The target is a bacterial alkylmercury lyase.

Target sequence: MIEFQYFEGCPNSMQSLAILREFMTIAKISEDKLEIVLITNVEMARKKNFQGSPTILINGVDIYTMKKPTGYSFSCRIYEINGVSTGKLPLSFIQDRYKELLIDKK

Starting minibinder sequence: GPKKSSFEETLEFEGIEFLLKIESENGIYEIEVTNIDNPSFMAVLEYNEEEDADEDKYVEIAVPFKAKDGEKRYLEVKISKSFLKKLQ

Here is the predicted structure of the unmutated complex.
Amino acid sequence: MIEFQYFEGCPNSMQSLAILREFMTIAKISEDKLEIVLITNVEMARKKNFQGSPTILINGVDIYTMKKPTGYSFSCRIYEINGVSTGKLPLSFIQDRYKELLIDKK
Amino acid sequence: GPKKSSFEETLEFEGIEFLLKIESENGIYEIEVTNIDNPSFMAVLEYNEEEDADEDKYVEIAVPFKAKDGEKRYLEVKISKSFLKKLQ
């Protein structure tokens, strides 16, 4: 189960979803394995342990941290990948983290 | 008593004003940045000092805003962890 969580105010959400769907096509993961969750307010962010927009969880694991989320952030999320700040997880990053999760979960 | 503190400061970026609010209690900080004239443009972050495994010297919060050209962008606000500790 892949969960895509977003906050509508942030500029990169739809582009990030497009990247995630491209990954799913390449990995032959059916669309029915994707749940899209719109985070609408701070209370919902707190209850969901939302880590900022966008967040990708695979089986409850945040693929940026490789941990189940704690705390919360109702904000636009900034990722740091190889010393570069970005608002989007690149396709190759998602592929690598999914592969790591498959190996660890067997 | 309870170790609570609060801090407020107005920030300005490209003619747009934002209100920075920090509420802290027992090493847990709630950091909020809100566009004063358009409060739907806001962000909130919880920082827990005890659960901090990251060695970064800053806590970052990115608040969305609508730029004058009509495009949505975000403002990155960096707050030093040492500054947060001084608020206690």

All structures and binding effects described here are computed predictions that experiments would have to confirm.

The first variant combines Leu45Tyr, Glu46Leu and Lys72Arg. In the starting binder, our initial reference, Leu45 rests on target Ser73, Glu46 lies against target Tyr72 and shares a backbone hydrogen bond with it, and Lys72 hydrogen-bonds to the backbone of target Glu8. Predicted affinity decreases sharply. No reliable bound arrangement emerges, and the three effects cannot be separated.

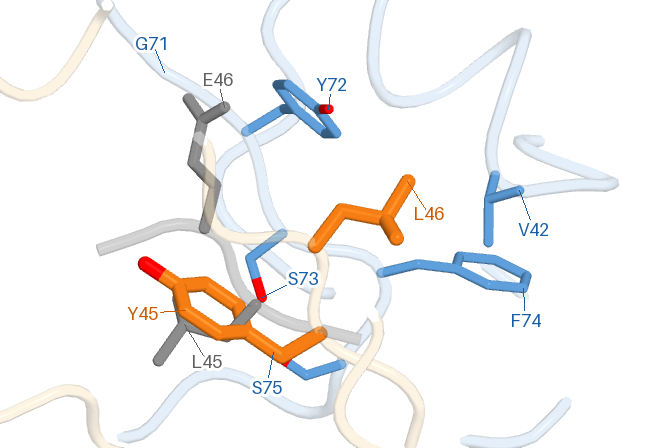
Glu46Leu and Leu45Tyr near target Tyr72 and Ser73, with old side chains gray, new ones orange and target residues blue. Only one of the repeated predictions is pictured each time, with dashes for its possible hydrogen bonds; some don't hold up in repeat predictions, and the text doesn't count them.

Leu45Met alone changes the binder's strand 4 residue that sits on target Ser73. The variant comes out ahead in the prediction and becomes the reference. Methionine touches the same serine, and its flexible, unbranched chain may settle there more easily than leucine.

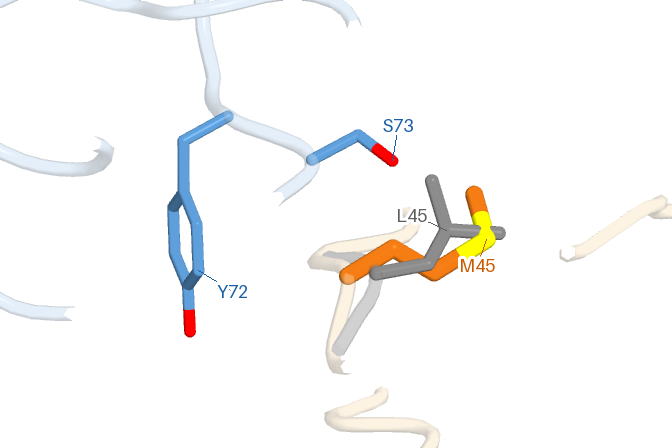
Leu45Met beside target Tyr72 and Ser73.

Next come Val44Asn, Glu46Leu and Ala62Val. The original residues make backbone hydrogen bonds with target Phe74, Tyr72 and Cys76 respectively, while Val44 also contacts target Val42 and Ala62 target Ile78. This is expected to be a much weaker binder. Its placement is uncertain, though a polar group at a hydrophobic contact or crowding near the paired backbones could be responsible.

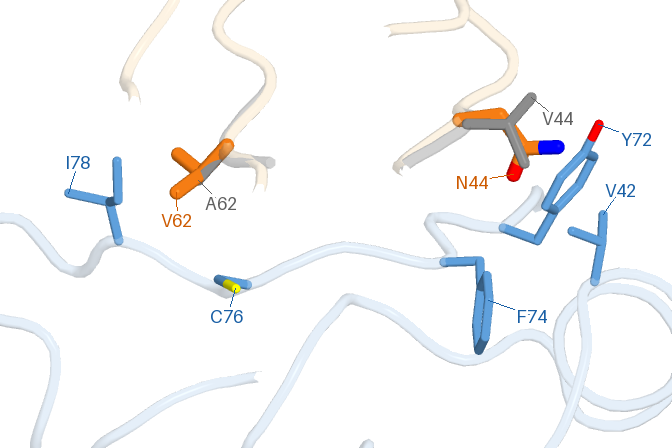
Val44Asn and Ala62Val, overlaid on the reference pose, with target Val42, Phe74, Cys76 and Ile78.

Ala43Ile enlarges a strand 4 side chain that lies against target Ser75. The substitution is computed to be strongly unfavorable. There is no trustworthy complex to inspect, but a space that suits a methyl group probably cannot hold isoleucine.

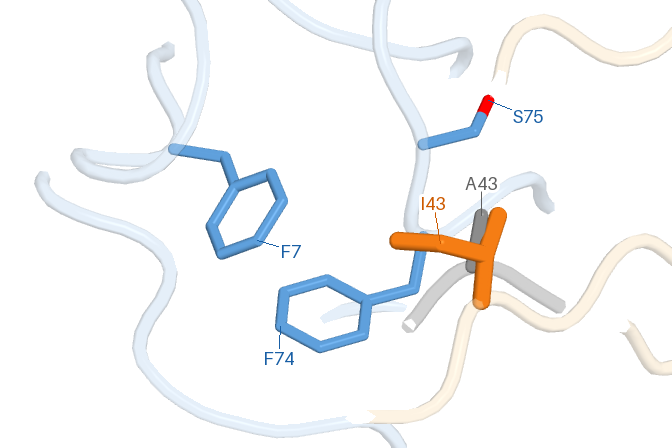
Ala43Ile among target Phe7, Phe74 and Ser75.

Glu46Met, Val63Gly and Arg73Phe alter the residue paired with target Tyr72 and two that only graze target Cys76 and Pro11, respectively. Predicted affinity is lower. Met46 keeps the backbone bond and adds contact with target Gly71, Gly63 remains marginal, and Phe73 finds no steady partner. Binder Lys72 also loses its bond to target Glu8, and binder Tyr74 its contact with target Ile78, losses that may outweigh the added packing.

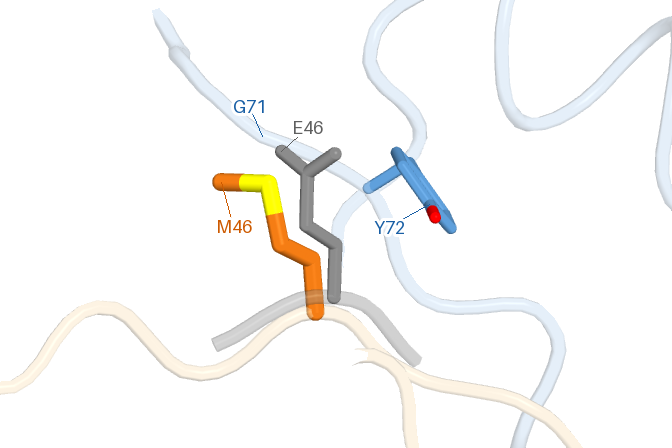
Glu46Met with target Gly71 and Tyr72.

Glu30Phe, Ala43Val and Lys72Arg replace a hydrogen-bond partner of target Tyr72, the methyl on target Ser75 and the lysine reaching target Glu8. The variant comes out far behind in the prediction, with no dependable binding geometry. Crowding at binder position 43 would fit the isoleucine result, although losing the glutamate could also matter.

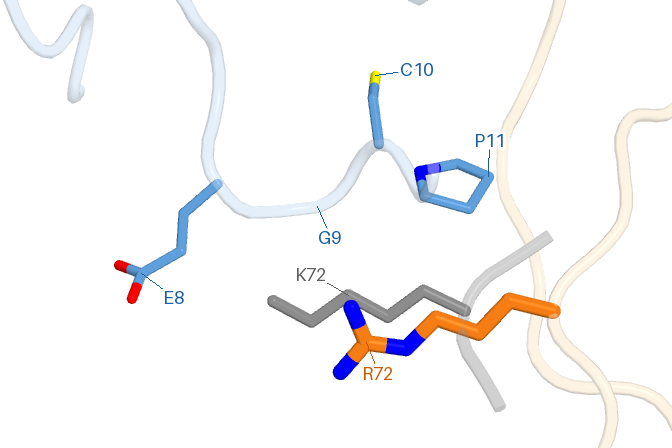
Lys72Arg beside target Glu8, Gly9, Cys10 and Pro11.

Met42Phe, Val44Ile and Met45Gly all fall on the binder's strand 4, where Met42 and Val44 contact target Val42 and Phe74, and Met45 covers target Ser73. Predicted affinity is much lower, and the binder cannot be placed with confidence. Added bulk may disturb the fit, or glycine may loosen the strand while giving up its side-chain contact.

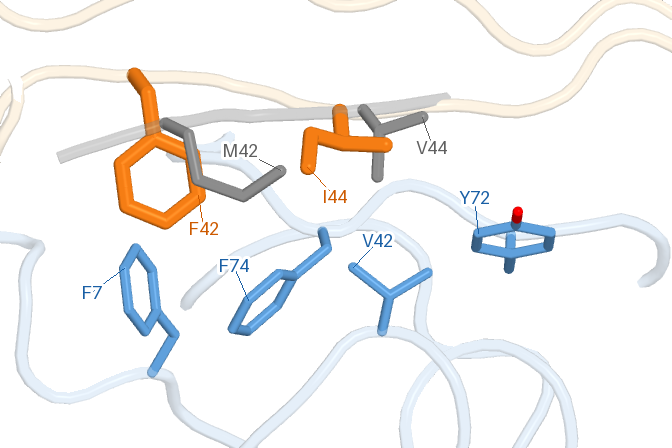
Val44Ile and Met42Phe near target Val42, Tyr72 and Phe74.

Lys72Pro removes the strand 6 amine that bonds to the backbone of target Glu8. Predicted affinity is essentially unchanged, and the reference stays. Proline merely brushes target Pro11, which suggests that the lysine's hydrogen bond contributes little.

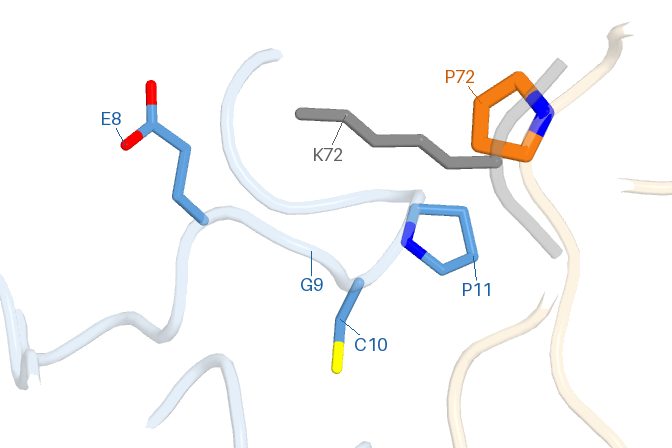
Lys72Pro alongside target Glu8 through Pro11.

Ala43Trp puts an indole in place of the methyl facing target Ser75. This is expected to be a far weaker binder. No convincing complex is modelled, and as with isoleucine, lack of room is the likely cause.

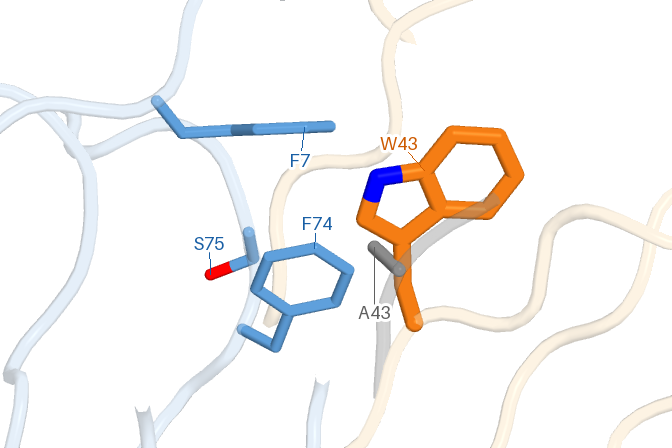
Ala43Trp with target Phe7, Phe74 and Ser75.

Another variant joins Glu30Phe, Ala43Tyr and Glu76Asp, at binder positions touching target Tyr72, Ser75 and Ile78 respectively. The combination is computed to be highly unfavorable and leaves the binding mode unresolved. The tyrosine could be enough to explain this, given the other enlargements of Ala43, but its effect is not isolated.

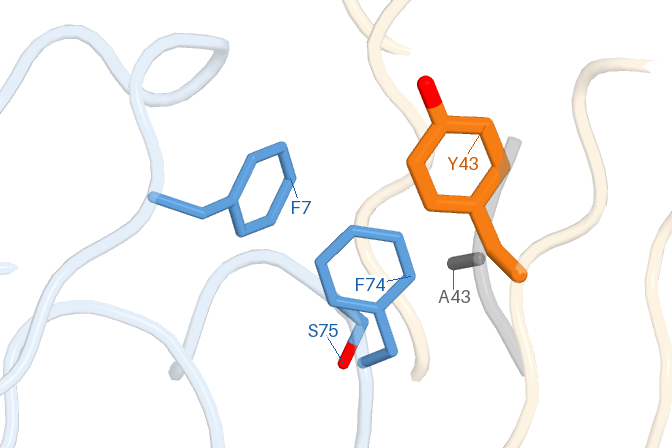
Ala43Tyr near target Phe7, Phe74 and Ser75.

Met42Trp exchanges the methionine lying against target Val42 and Phe74 for a large aromatic residue. Predicted affinity decreases. Tryptophan reaches both of the same partners, so the contacts alone do not explain the loss; perhaps a rigid ring adapts less well to this patch.

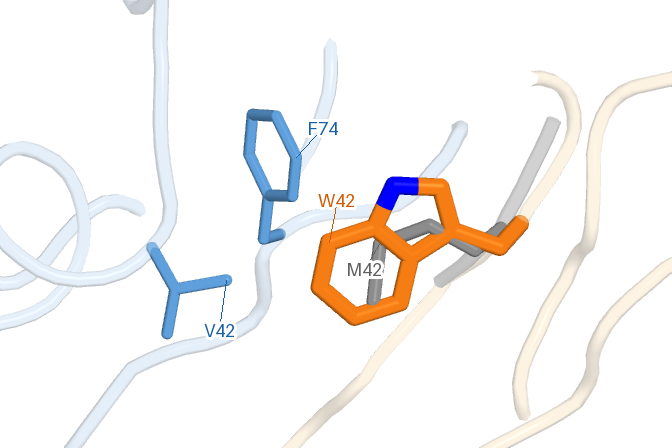
Met42Trp with target Val42 and Phe74.

Glu46Ile changes only the residue that packs and pairs backbones with target Tyr72. It comes out far behind in the prediction. Isoleucine still touches the tyrosine, but the backbone hydrogen bond disappears, as does the bond from binder Glu30 to that same residue. Branching next to the main chain may distort a pairing that unbranched methionine preserves.

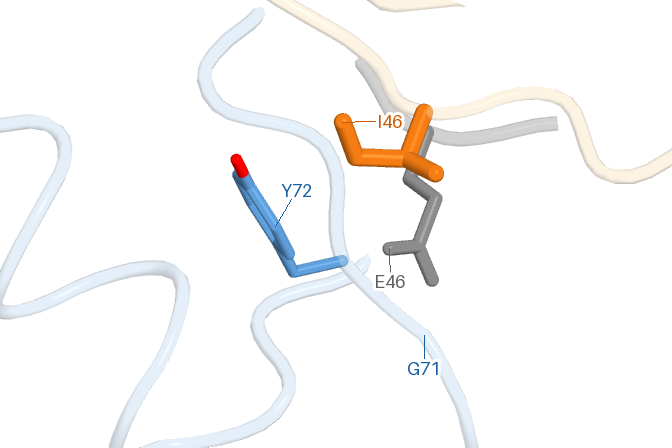
Glu46Ile beside target Gly71 and Tyr72.

Val44Arg, Glu46Tyr and Lys72Ser replace the residues paired with target Phe74 and Tyr72, along with the lysine bonded to target Glu8. Predicted affinity decreases steeply, and no well-defined pose remains. Since Lys72 appears dispensable, suspicion falls on the strand 4 changes, which bring bulk to the paired backbones and a charge to the contact with target Val42.

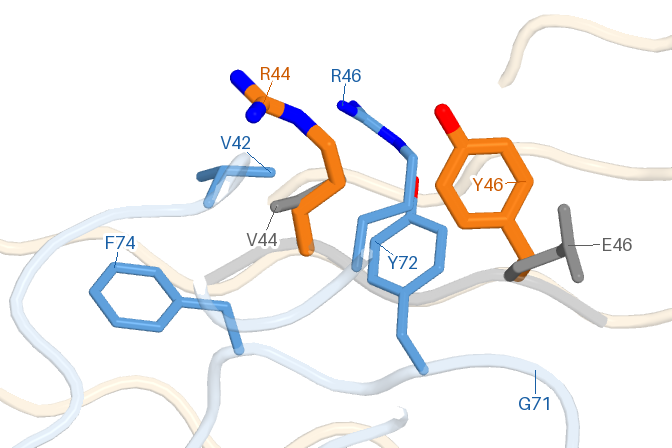
Val44Arg and Glu46Tyr, superimposed on the reference pose, with target Val42, Arg46, Tyr72 and Phe74.

Pro64Trp alters a strand 5 residue nestled among target Phe7, Gly9, Cys10 and Cys76. The substitution is computed to be very unfavorable. The new contacts cannot be read reliably, but the compact proline ring probably fits a recess too small for tryptophan.

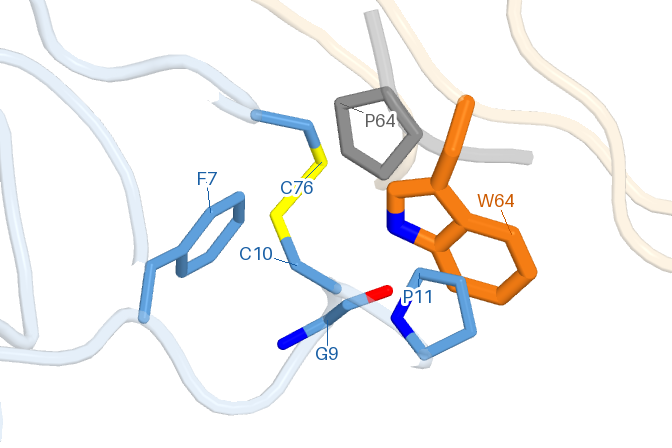
Pro64Trp among target Phe7, Gly9, Cys10 and Cys76.

Met45Arg puts a charged residue where methionine contacts target Ser73. Predicted affinity stays about level, so methionine is retained. Arginine lies on the same serine, consistent with a site that accepts a long, flexible chain with or without a charged tip.

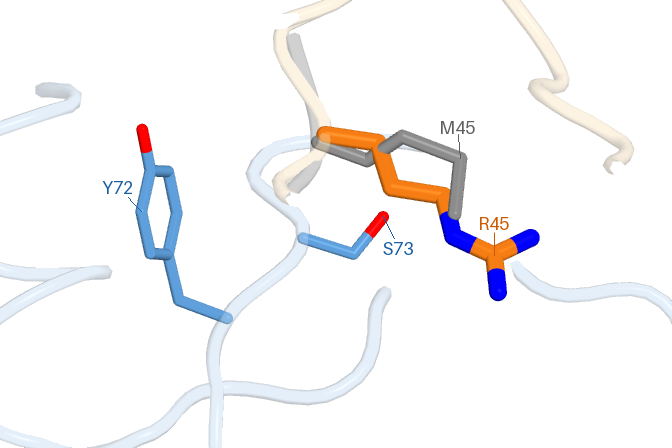
Met45Arg next to target Tyr72 and Ser73.

Ala62Gly trims a strand 5 residue that contacts target Cys76 and Ile78 and pairs with the Cys76 backbone. Predicted affinity increases, and this variant becomes the reference. Glycine keeps the backbone bond but loses the packing, while binder Asp56 now lies near the like-charged target Glu80. Neither change explains the gain, though glycine may let the backbones meet with less strain.

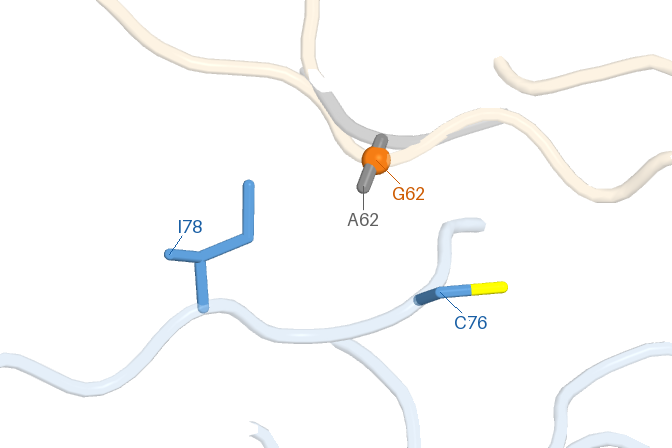
Ala62Gly with target Cys76 and Ile78.

Glu60Lys, Lys72Ile and Tyr74Val are made together. In the reference, Glu60 grazes target Ile78, Lys72 forms a hydrogen bond and a salt bridge with target Glu8, and Tyr74 contacts target Pro11, Cys76 and Ile78. The variant is expected to be a stronger binder, and all three substitutions are kept. Lys60 forms a salt bridge with target Glu80, Ile72 only skims target Gly9 and Pro11, and Val74 still contacts target Pro11 and Cys76. Binder Met42 loses touch with target Val42, and binder Pro64 with target Phe7. The new charge pair plausibly offsets repulsion between binder Asp56 and target Glu80, but no single substitution can be credited.

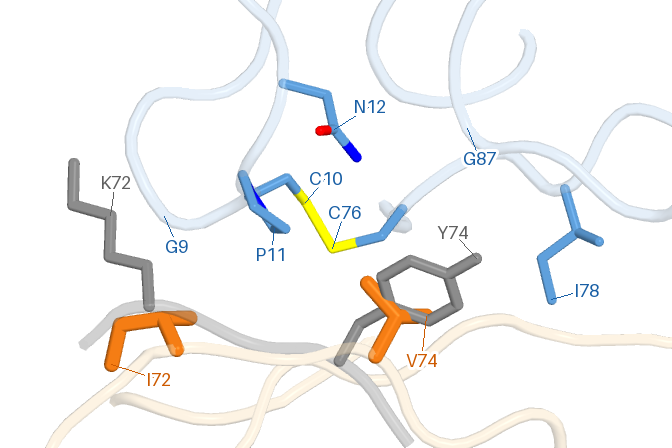
Tyr74Val and Lys72Ile near target Gly9, Pro11, Cys76 and Ile78.

The best design overall thus carries Leu45Met, Glu60Lys, Ala62Gly, Lys72Ile and Tyr74Val. Its predicted affinity is much higher than that of the start, and its interface is modelled with confidence.

Final sequence: GPKKSSFEETLEFEGIEFLLKIESENGIYEIEVTNIDNPSFMAVMEYNEEEDADEDKYVKIGVPFKAKDGEIRVLEVKISKSFLKKLQ

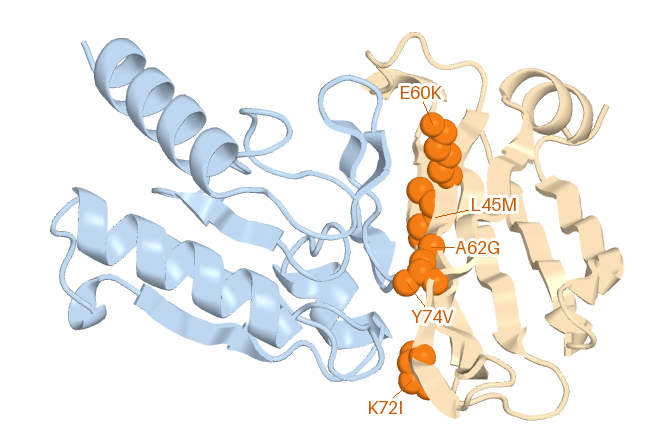
The whole final complex, with the target pale blue, the binder pale orange and side chains that differ from the start as orange spheres.

The predictions favor a binder whose positions 44, 46 and 62 make backbone hydrogen bonds with target Phe74, Tyr72 and Cys76. They prefer compact binder residues around that pairing: Ala43 against target Ser75, Val44 against target Val42, and Gly62 and Pro64 at target Cys76. Flexible chains suit binder position 42, where methionine meets target Phe74, and position 45, where methionine or arginine covers target Ser73.

Among the binder's polar residues, the favored design keeps Glu46 on target Tyr72 and Glu30 bonded to target Arg46 and Tyr72, and places Lys60 opposite target Glu80. That lysine is supported only in combination with binder Ile72 and Val74, and position 72 does not appear to need its hydrogen bond. The changes to avoid in the binder, by these predictions, are bulk at 43 or 64, tryptophan at 42, and branching close to the backbone at 46.